Q: The target is the PRC-barrel domain-containing protein from Candidatus Thermoplasmatota, and its sequence is: MEEASNSLIGKTVLNTKGTIIGIIEKSIKDAVSGEIVSVLIKPSKETNLQKYTVTELGEIIFPFASLSSVKDVVIIEETLN
The starting nanobody, numbered sequentially from its first residue, is: QVQLVESGGGLVQAGGSLRLSCAASGSNFIIEKMGWYRQAPGKQREVVATSGLLGSITYADSVKGRFTISRDNDKNTVDLQMNNLKPEDTADYYCRAWVEESPHSLYIYWGQGTQVTVSS

A model of the two together, with the target as the first chain:
């Protein structure tokens, strides 16, 4: 858990249907607790950004609590947000 | 580390104005996003306005046209001009910032808050 943010960097993000959404580039952490709040995902070319909250740089913001990790991939549940 | 300090809160009559200011201090940091949040007694903290490093601005629907956020990237400050204040604007107002301190991590900092009370 202490290194969870570093272990997430570079993982491919899928939705529950198995569609590739993008790759995790950064984490957003609370400064006091150090806990991960969200991840920033560089979207793939095919990803429909209208479904997501997006930063000025075009990165998808997704809550950490809604992620699941299976080896080298992370799965998001879009219906929980 | 970064410290956020708010100022400008107080008591004001309905229809009046206040200007809140938040200054970020520290060394060797980049602030990606700054903004103002508020929390009235018994309610969840809600976003009021945000300003991104590249100039994007958002407002809560309840404050559009009355509040104006402005950001000075050189001074690392964000101000909130609050006009035509209503009693429902009464809350603790908090500054929040996303701060890049490492290549793969942004950190969320909160200020301690400043109280705004709008009397009828």
């Amino acid at each position: 858990m202490e290194e969870a943010s570093n272990s997430l960097i570079g993982k491919t993000v899928l939705n529950t249907k198995g569609t590739i959404i993008g790759i995790i580039e950064k984490s957003i952490k609370d400064a006091v607790s150090g806990e991960i709040v969200s991840v920033l995902i560089k979207p793939s070319k095919e990803t429909n950004l209208q479904k997501y909250t997006v930063t000025e740089l075009g990165e998808i913001i997704f809550p950490f609590a809604s992620l699941s990790s299976v080896k080298d991939v992370v799965i998001i549940e879009e219906t929980l947000n | 580390q970064v410290q956020l300090v708010e100022s400008g809160g107080g008591l004001v009559q309905a229809g009046g104005s206040l200007r809140l200011s938040c200054a970020a201090s520290g060394s060797n940091f980049i602030i990606e996003k700054m903004g103002w949040y508020r929390q009235a007694p018994g309610k969840q903290r809600e976003v009021v306005a945000t300003s991104g490093l590249l100039g994007s601005i958002t407002y809560a629907d309840s404050v559009k046209g009355r509040f104006t956020i402005s950001r000075d990237n050189d001074k690392n400050t964000v101000d909130l001009q609050m006009n035509n204040l209503k009693p429902e604007d009464t809350a603790d107002y908090y500054c929040r910032a996303w701060v890049e301190e490492s290549p793969h991590s942004l950190y969320i900092y909160w200020g301690q808050g400043t109280q705004v009370t709008v009397s009828s």
All structures and binding effects here are computed predictions; nothing has been measured. Start with L54D/L106V, one mutation in CDR2 and one in CDR3. How does the variant fare against the template?

A: It is much less likely to bind, by the model, so the template stays as it is. In the template, L54 packs on target E56 and L57 and its backbone H-bonds to E56, while L106 packs on target I28 and its backbone pairs with S27 and K29. With both mutations, the model no longer settles on a trustworthy way to dock. Placing a negative D54 beside negative E56 is a likely problem, but this pair cannot separate it from the trimming of L106.

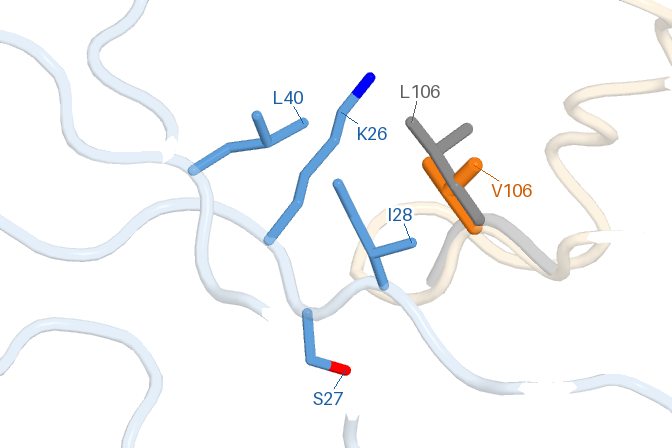
L106V in CDR3, with the old side chain in gray, the new one in orange and target residues K26, S27, I28 and L40 in blue. The close-ups each come from a single predicted structure, whose polar contacts are dashed; the description keeps to bonds found in a majority of the models.

Q: Next is K33R/E100D, in CDR1 and CDR3. Both mutations keep the charge of the residue they replace.

A: This variant outperforms the template in silico and becomes the new template. K33 had no steady contact, and R33 only grazes target E56. D100 keeps the salt bridge that E100 made with target K26. Nearby, the S105 side chain gains an H-bond to target S27 and packs on K29, and L106 reaches L40, while the H104 side chain loses its H-bond to the backbone of E25. The gain may come from this resettling of CDR3, but the two mutations are not separated.

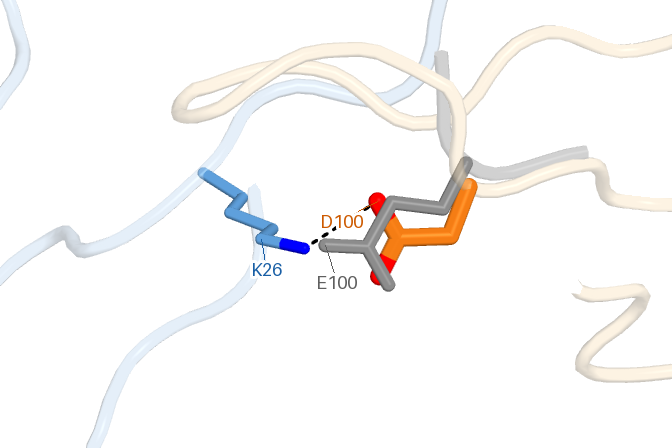
E100D in CDR3, shown with target residue K26.

Q: Y107F takes the hydroxyl off a CDR3 tyrosine. Does that matter?

A: Hardly: the variant is predicted to bind about as well as the template, which is kept. Y107 packs on target K29 and A31, and F107 does the same. The aromatic ring probably does the work here, with the hydroxyl adding little.

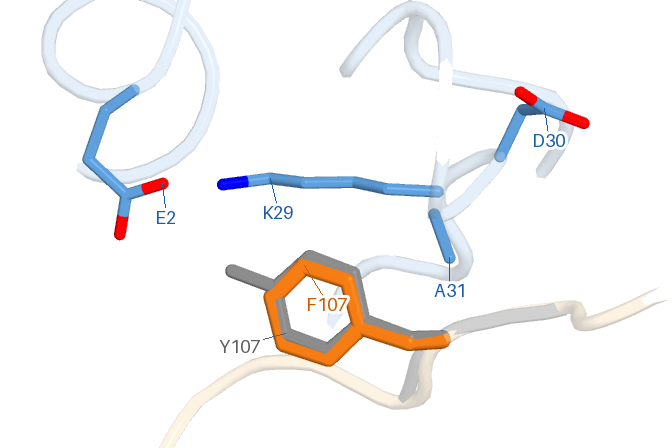
Y107F in CDR3, shown with target residues E2, K29, D30 and A31.

Q: Two positions along, Y109P swaps another CDR3 tyrosine for proline.

A: The variant is far inferior by the score, and the template stands. Y109 packs on target A31; with P109 the model finds no dependable pose. Proline lacks the aromatic ring and also stiffens the backbone, so either could be to blame.

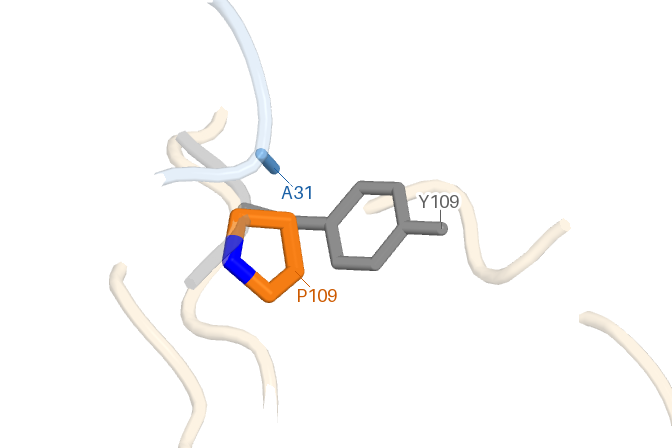
Y109P in CDR3, shown with target residue A31.

Q: Back to CDR2 with L54F, a larger hydrophobic side chain.

A: It is expected to be neither a stronger nor a weaker binder, so L54 remains. The backbone H-bond to target E56 is intact, and F54 packs on L57 as well as E56. The extra contact brings no predicted benefit, and the contacts don't say why.

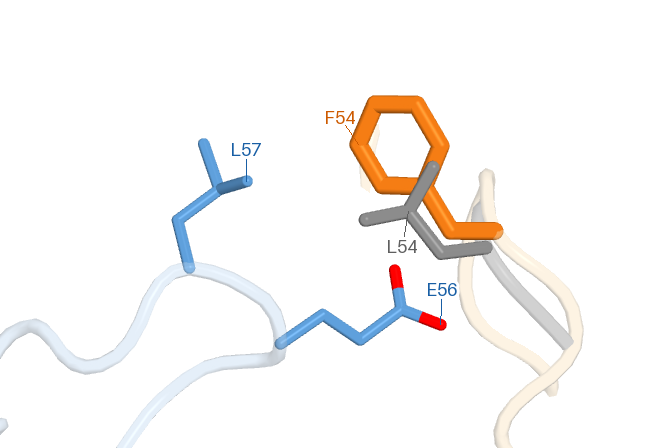
L54F in CDR2, shown with target residues E56 and L57.

Q: S56F/I108P changes CDR2 and CDR3 together.

A: This variant is predicted to diminish binding severely, and it is dropped. S56 H-bonds to target E56 through both its backbone and its side chain. I108 packs on target I28, K29 and V37, and its backbone pairs with K29 and A31. The variant has no reliable pose. Proline has no backbone NH to offer, so I108P could well disrupt that pairing, but S56F also removes a polar group, and the two effects are not isolated.

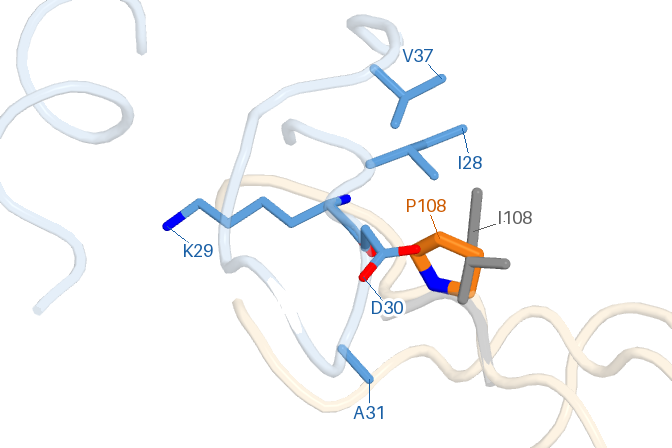
I108P laid onto the earlier design's pose, shown with target residues I28, K29, D30, A31 and V37.

Q: H104Y/S105D puts an aromatic residue and a negative charge side by side in CDR3.

A: By the model, the variant is about as likely to bind as the template, which is unchanged. Y104 still packs on target I9 and keeps its backbone pairing with S27. D105 adds a salt bridge with target K29 but loses the H-bond that S105 made to that same lysine. One polar contact seems to have been traded for another.

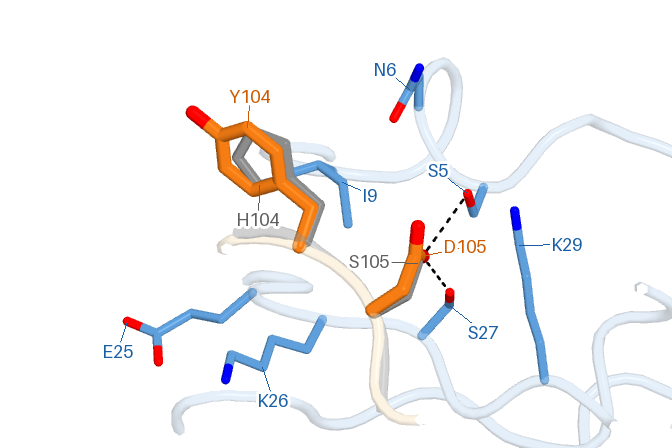
H104Y and S105D in CDR3, shown with target residues S5, N6, I9, E25, K26, S27 and K29.

Q: G55L/Y109F adds bulk in CDR2 and removes a hydroxyl in CDR3.

A: It underperforms the template by a wide margin in silico, and is not carried forward. Yet the listed contacts survive: residue 55 keeps its backbone H-bond to target E56, and F109 still packs on A31. The contacts therefore don't explain the loss, and neither mutation can be singled out.

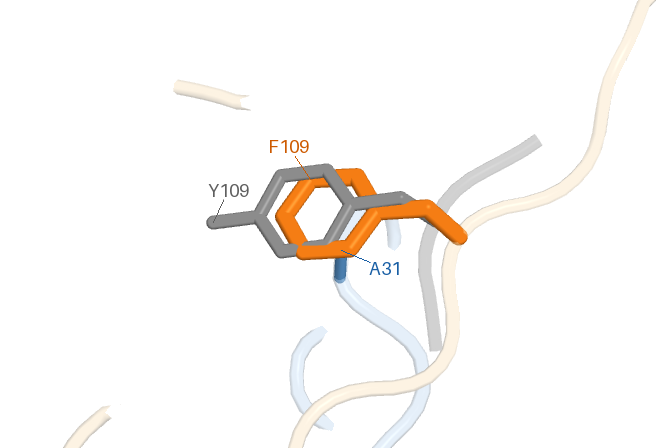
Y109F in CDR3, shown with target residue A31.

Q: H104R puts a long, positively charged side chain at position 104.

A: The score barely separates the variant from the template, so H104 stays. R104 packs on target N6 instead of I9, and the backbone pairing with S27 holds. Since the side chain can change partners without a predicted cost, that backbone contact may matter more than the side chain's identity.

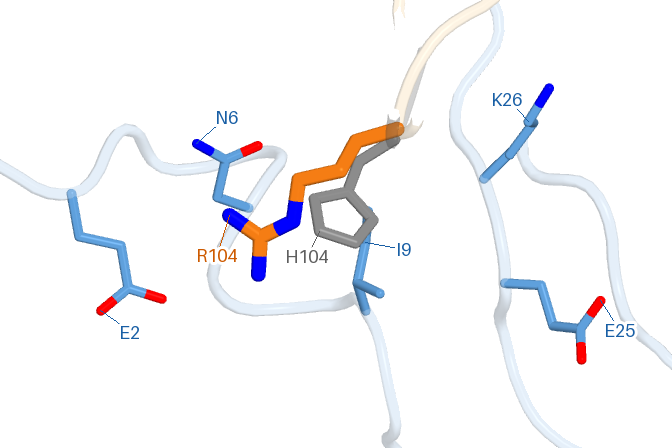
H104R in CDR3, shown with target residues E2, N6, I9, E25 and K26.

Q: L54H replaces the CDR2 leucine with a polar ring.

A: No real change in binding is predicted, and the template is kept. H54 packs on target E56 and keeps the backbone H-bond to it, just as L54 does. A greasy side chain does not appear to be essential here.

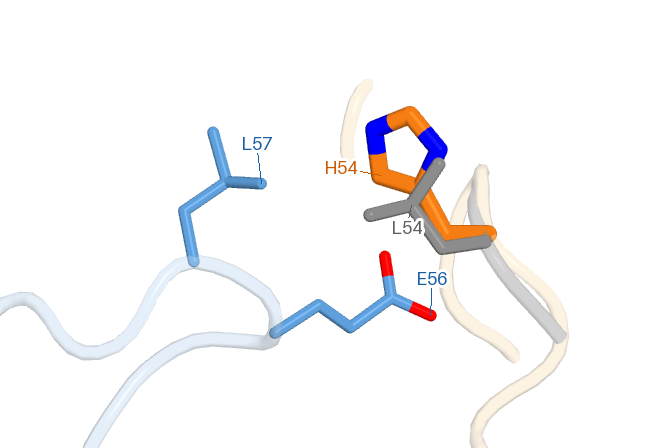
L54H in CDR2, shown with target residues E56 and L57.

Q: G52T gives a CDR2 glycine a side chain.

A: The variant is expected to be a weaker binder, so G52 remains. G52 only brushes target E56, whereas T52 H-bonds to it and packs on it. In exchange, L53 and G55 lose their backbone H-bonds to E56. The added bulk probably shifts the loop, costing more than the new contact returns.

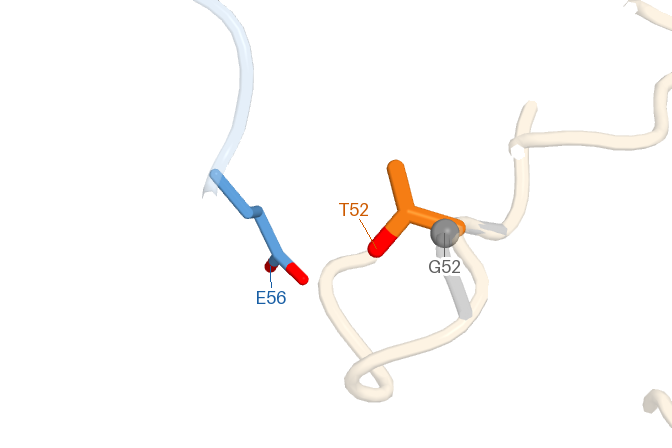
G52T in CDR2, shown with target residue E56.

Q: L106M/Y107E changes two neighbours in CDR3.

A: It is far less likely to bind, by the model, and the template holds. M106 keeps every contact L106 had: packing on target I28 and L40, and backbone pairing with S27 and K29. E107 still packs on A31 but no longer on K29. S105 also loses its contacts with S27 and K29, and I108 its packing on K29. Losing the aromatic ring at 107 is a plausible cause, though the mutations were not tried apart.

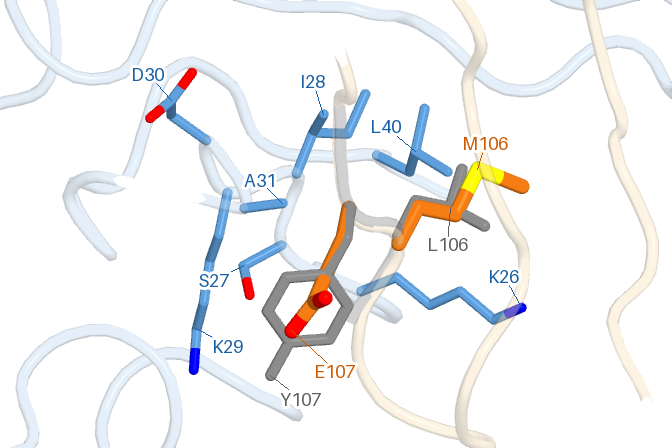
L106M and Y107E in CDR3, shown with target residues K26, S27, I28, K29, D30, A31 and L40.

Q: Y109L keeps position 109 hydrophobic but not aromatic.

A: The variant is inferior by the score, though it still docks, and Y109 stays. L109 packs on target A31 as the tyrosine does, while neighbouring I108 loses its packing on K29. Leucine's smaller, non-aromatic side chain may fill this spot less well.

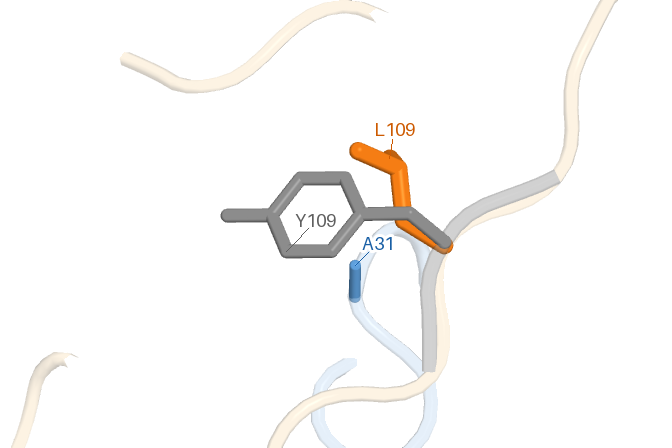
Y109L in CDR3, shown with target residue A31.

Q: L106F/I108L reshapes two hydrophobic side chains in CDR3.

A: It is predicted to diminish binding, so both originals remain. F106 keeps its contacts and adds packing on target K26, while L108 keeps I28 and V37 but loses K29. Elsewhere, W98 packs on T55 and the backbone of S102 H-bonds to K26. Contacts are gained overall, so they don't account for the result; a poorer fit of the new shapes is possible.

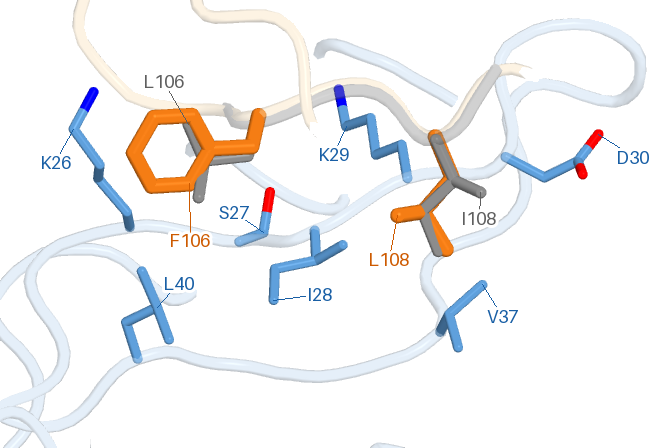
L106F and I108L in CDR3, shown with target residues K26, S27, I28, K29, D30, V37 and L40.

Q: W98V cuts a large CDR3 aromatic down to a small aliphatic.

A: This variant is superior by the score and becomes the new template. W98 packs on target I28 and I61, while V98 only skims I28. L106 gains packing on K26, and I108 loses its packing on K29. The tryptophan's bulk may have been holding the loop in a less favourable position, though the contacts alone don't prove it.

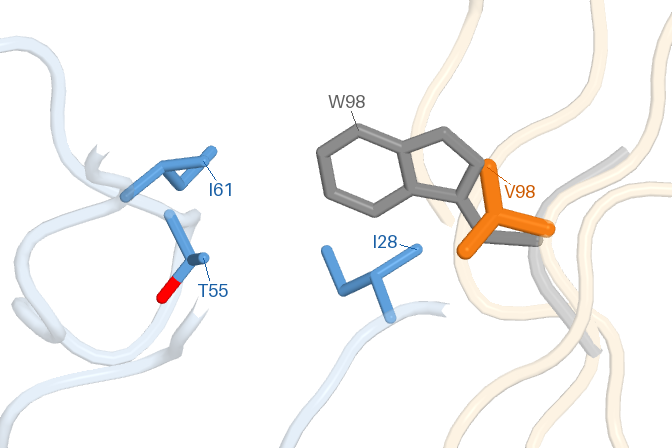
W98V in CDR3, shown with target residues I28, T55 and I61.

Q: E32R reverses a charge in CDR1.

A: The mutation is predicted to boost binding, and it is carried forward. E32 barely met target E56. R32 packs on L57 and forms a salt bridge with E59, despite lying near the like-charged K26. Its attraction to the target's acidic residues probably outweighs that repulsion.

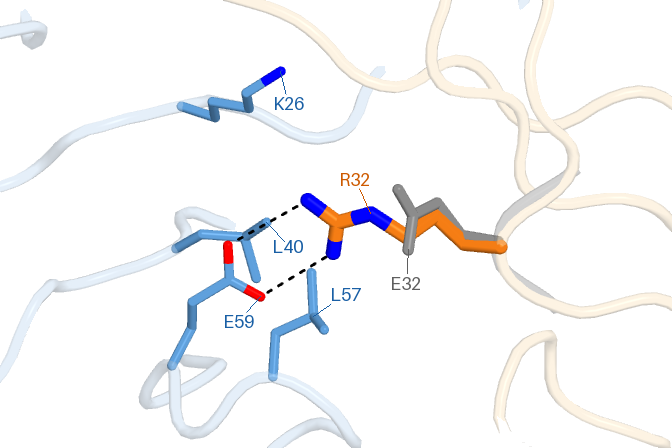
E32R in CDR1, shown with target residues K26, L40, L57 and E59.

Q: G52Q offers a longer, polar side chain at position 52.

A: It underperforms the template in silico, and G52 is retained. Q52 packs on target E56, which the glycine only brushes, and no other listed contact is lost. As with threonine, a side chain here touches more of the target without helping, so bulk itself may be the difficulty.

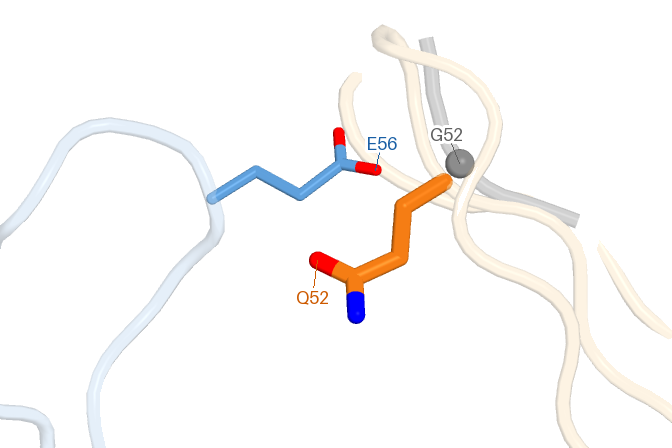
G52Q in CDR2, shown with target residue E56.

Q: L54K points a positive charge towards E56.

A: The variant is rated about level with the template, which is unchanged. K54 packs on target E56 and L57 and keeps the backbone H-bond to E56, matching L54. No salt bridge appears, which may be why the opposite charge brings no gain.

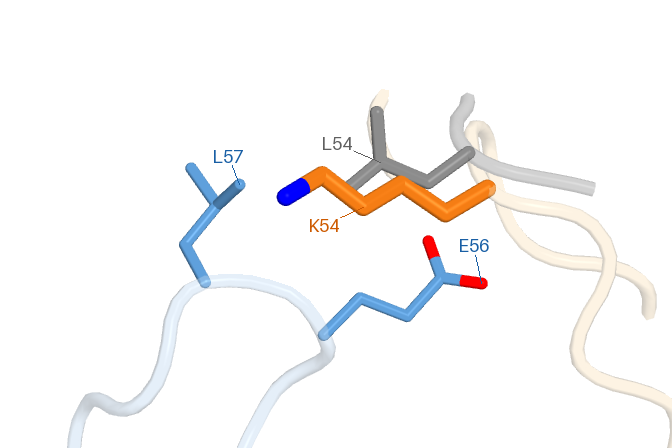
L54K in CDR2, shown with target residues E56 and L57.

Q: L54D puts a negative charge at the same position, this time alone.

A: It is expected to be a far weaker binder, and the template stands. D54 still packs on target E56 but loses L57, and the backbone H-bonds to E56 from residues 53, 54, 55 and 56 all disappear. Repulsion between two negative side chains is the likely reason. The mutation is harmful by itself, so the earlier L54D/L106V result says little about L106V.

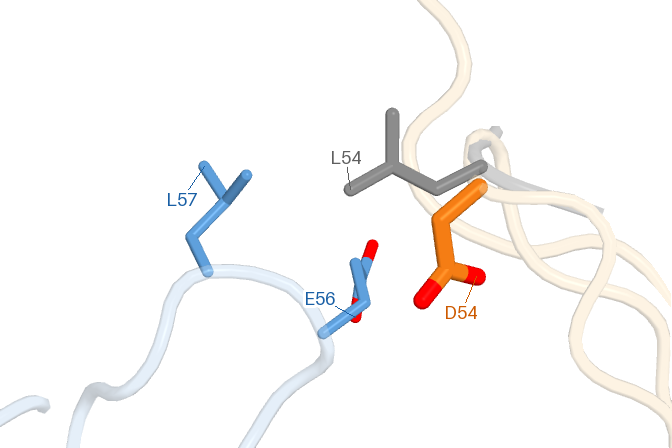
L54D in CDR2, shown with target residues E56 and L57.

Q: Which design is the overall best?

A: The template as it now stands, carrying E32R, K33R, W98V and E100D. It is predicted to be a far stronger binder than the starting nanobody, with a confidently modelled interface. Its sequence is: QVQLVESGGGLVQAGGSLRLSCAASGSNFIIRRMGWYRQAPGKQREVVATSGLLGSITYADSVKGRFTISRDNDKNTVDLQMNNLKPEDTADYYCRAVVDESPHSLYIYWGQGTQVTVSS

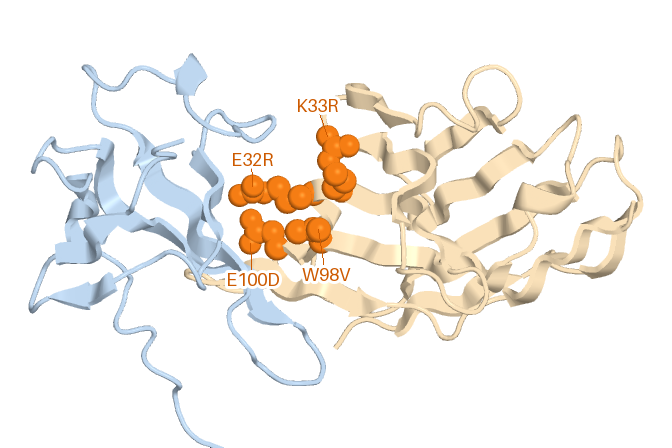
The whole final complex, with the target in pale blue, the binder in pale orange and the side chains that differ from the start as orange spheres.

Q: What does this target want from a binder?

A: The predictions favor two main contact regions. In CDR3, the backbones of H104, L106 and I108 pair with the target strand from S27 to A31, while L106 and I108 pack on hydrophobic residues including I28. Proline at 108 is best avoided, though it was tried only alongside S56F. Position 107 favors an aromatic, tyrosine or phenylalanine; glutamate did badly, but in a pair. At 109, tyrosine is favored over leucine and proline, while phenylalanine remains unresolved. Position 104 is tolerant, and 98 favors valine over tryptophan.

In CDR2, backbone H-bonds from residues 53 to 56 gather on target E56. Position 52 favors glycine over threonine or glutamine. Position 54 accepts leucine, phenylalanine, histidine or lysine, but not aspartate.

Charge should complement the target: arginine at 32 suits E59, and an acid at 100 suits K26. Whether K33R or E100D brought their shared gain remains open. Extra contacts alone are a poor guide, since several variants gained some without any predicted benefit.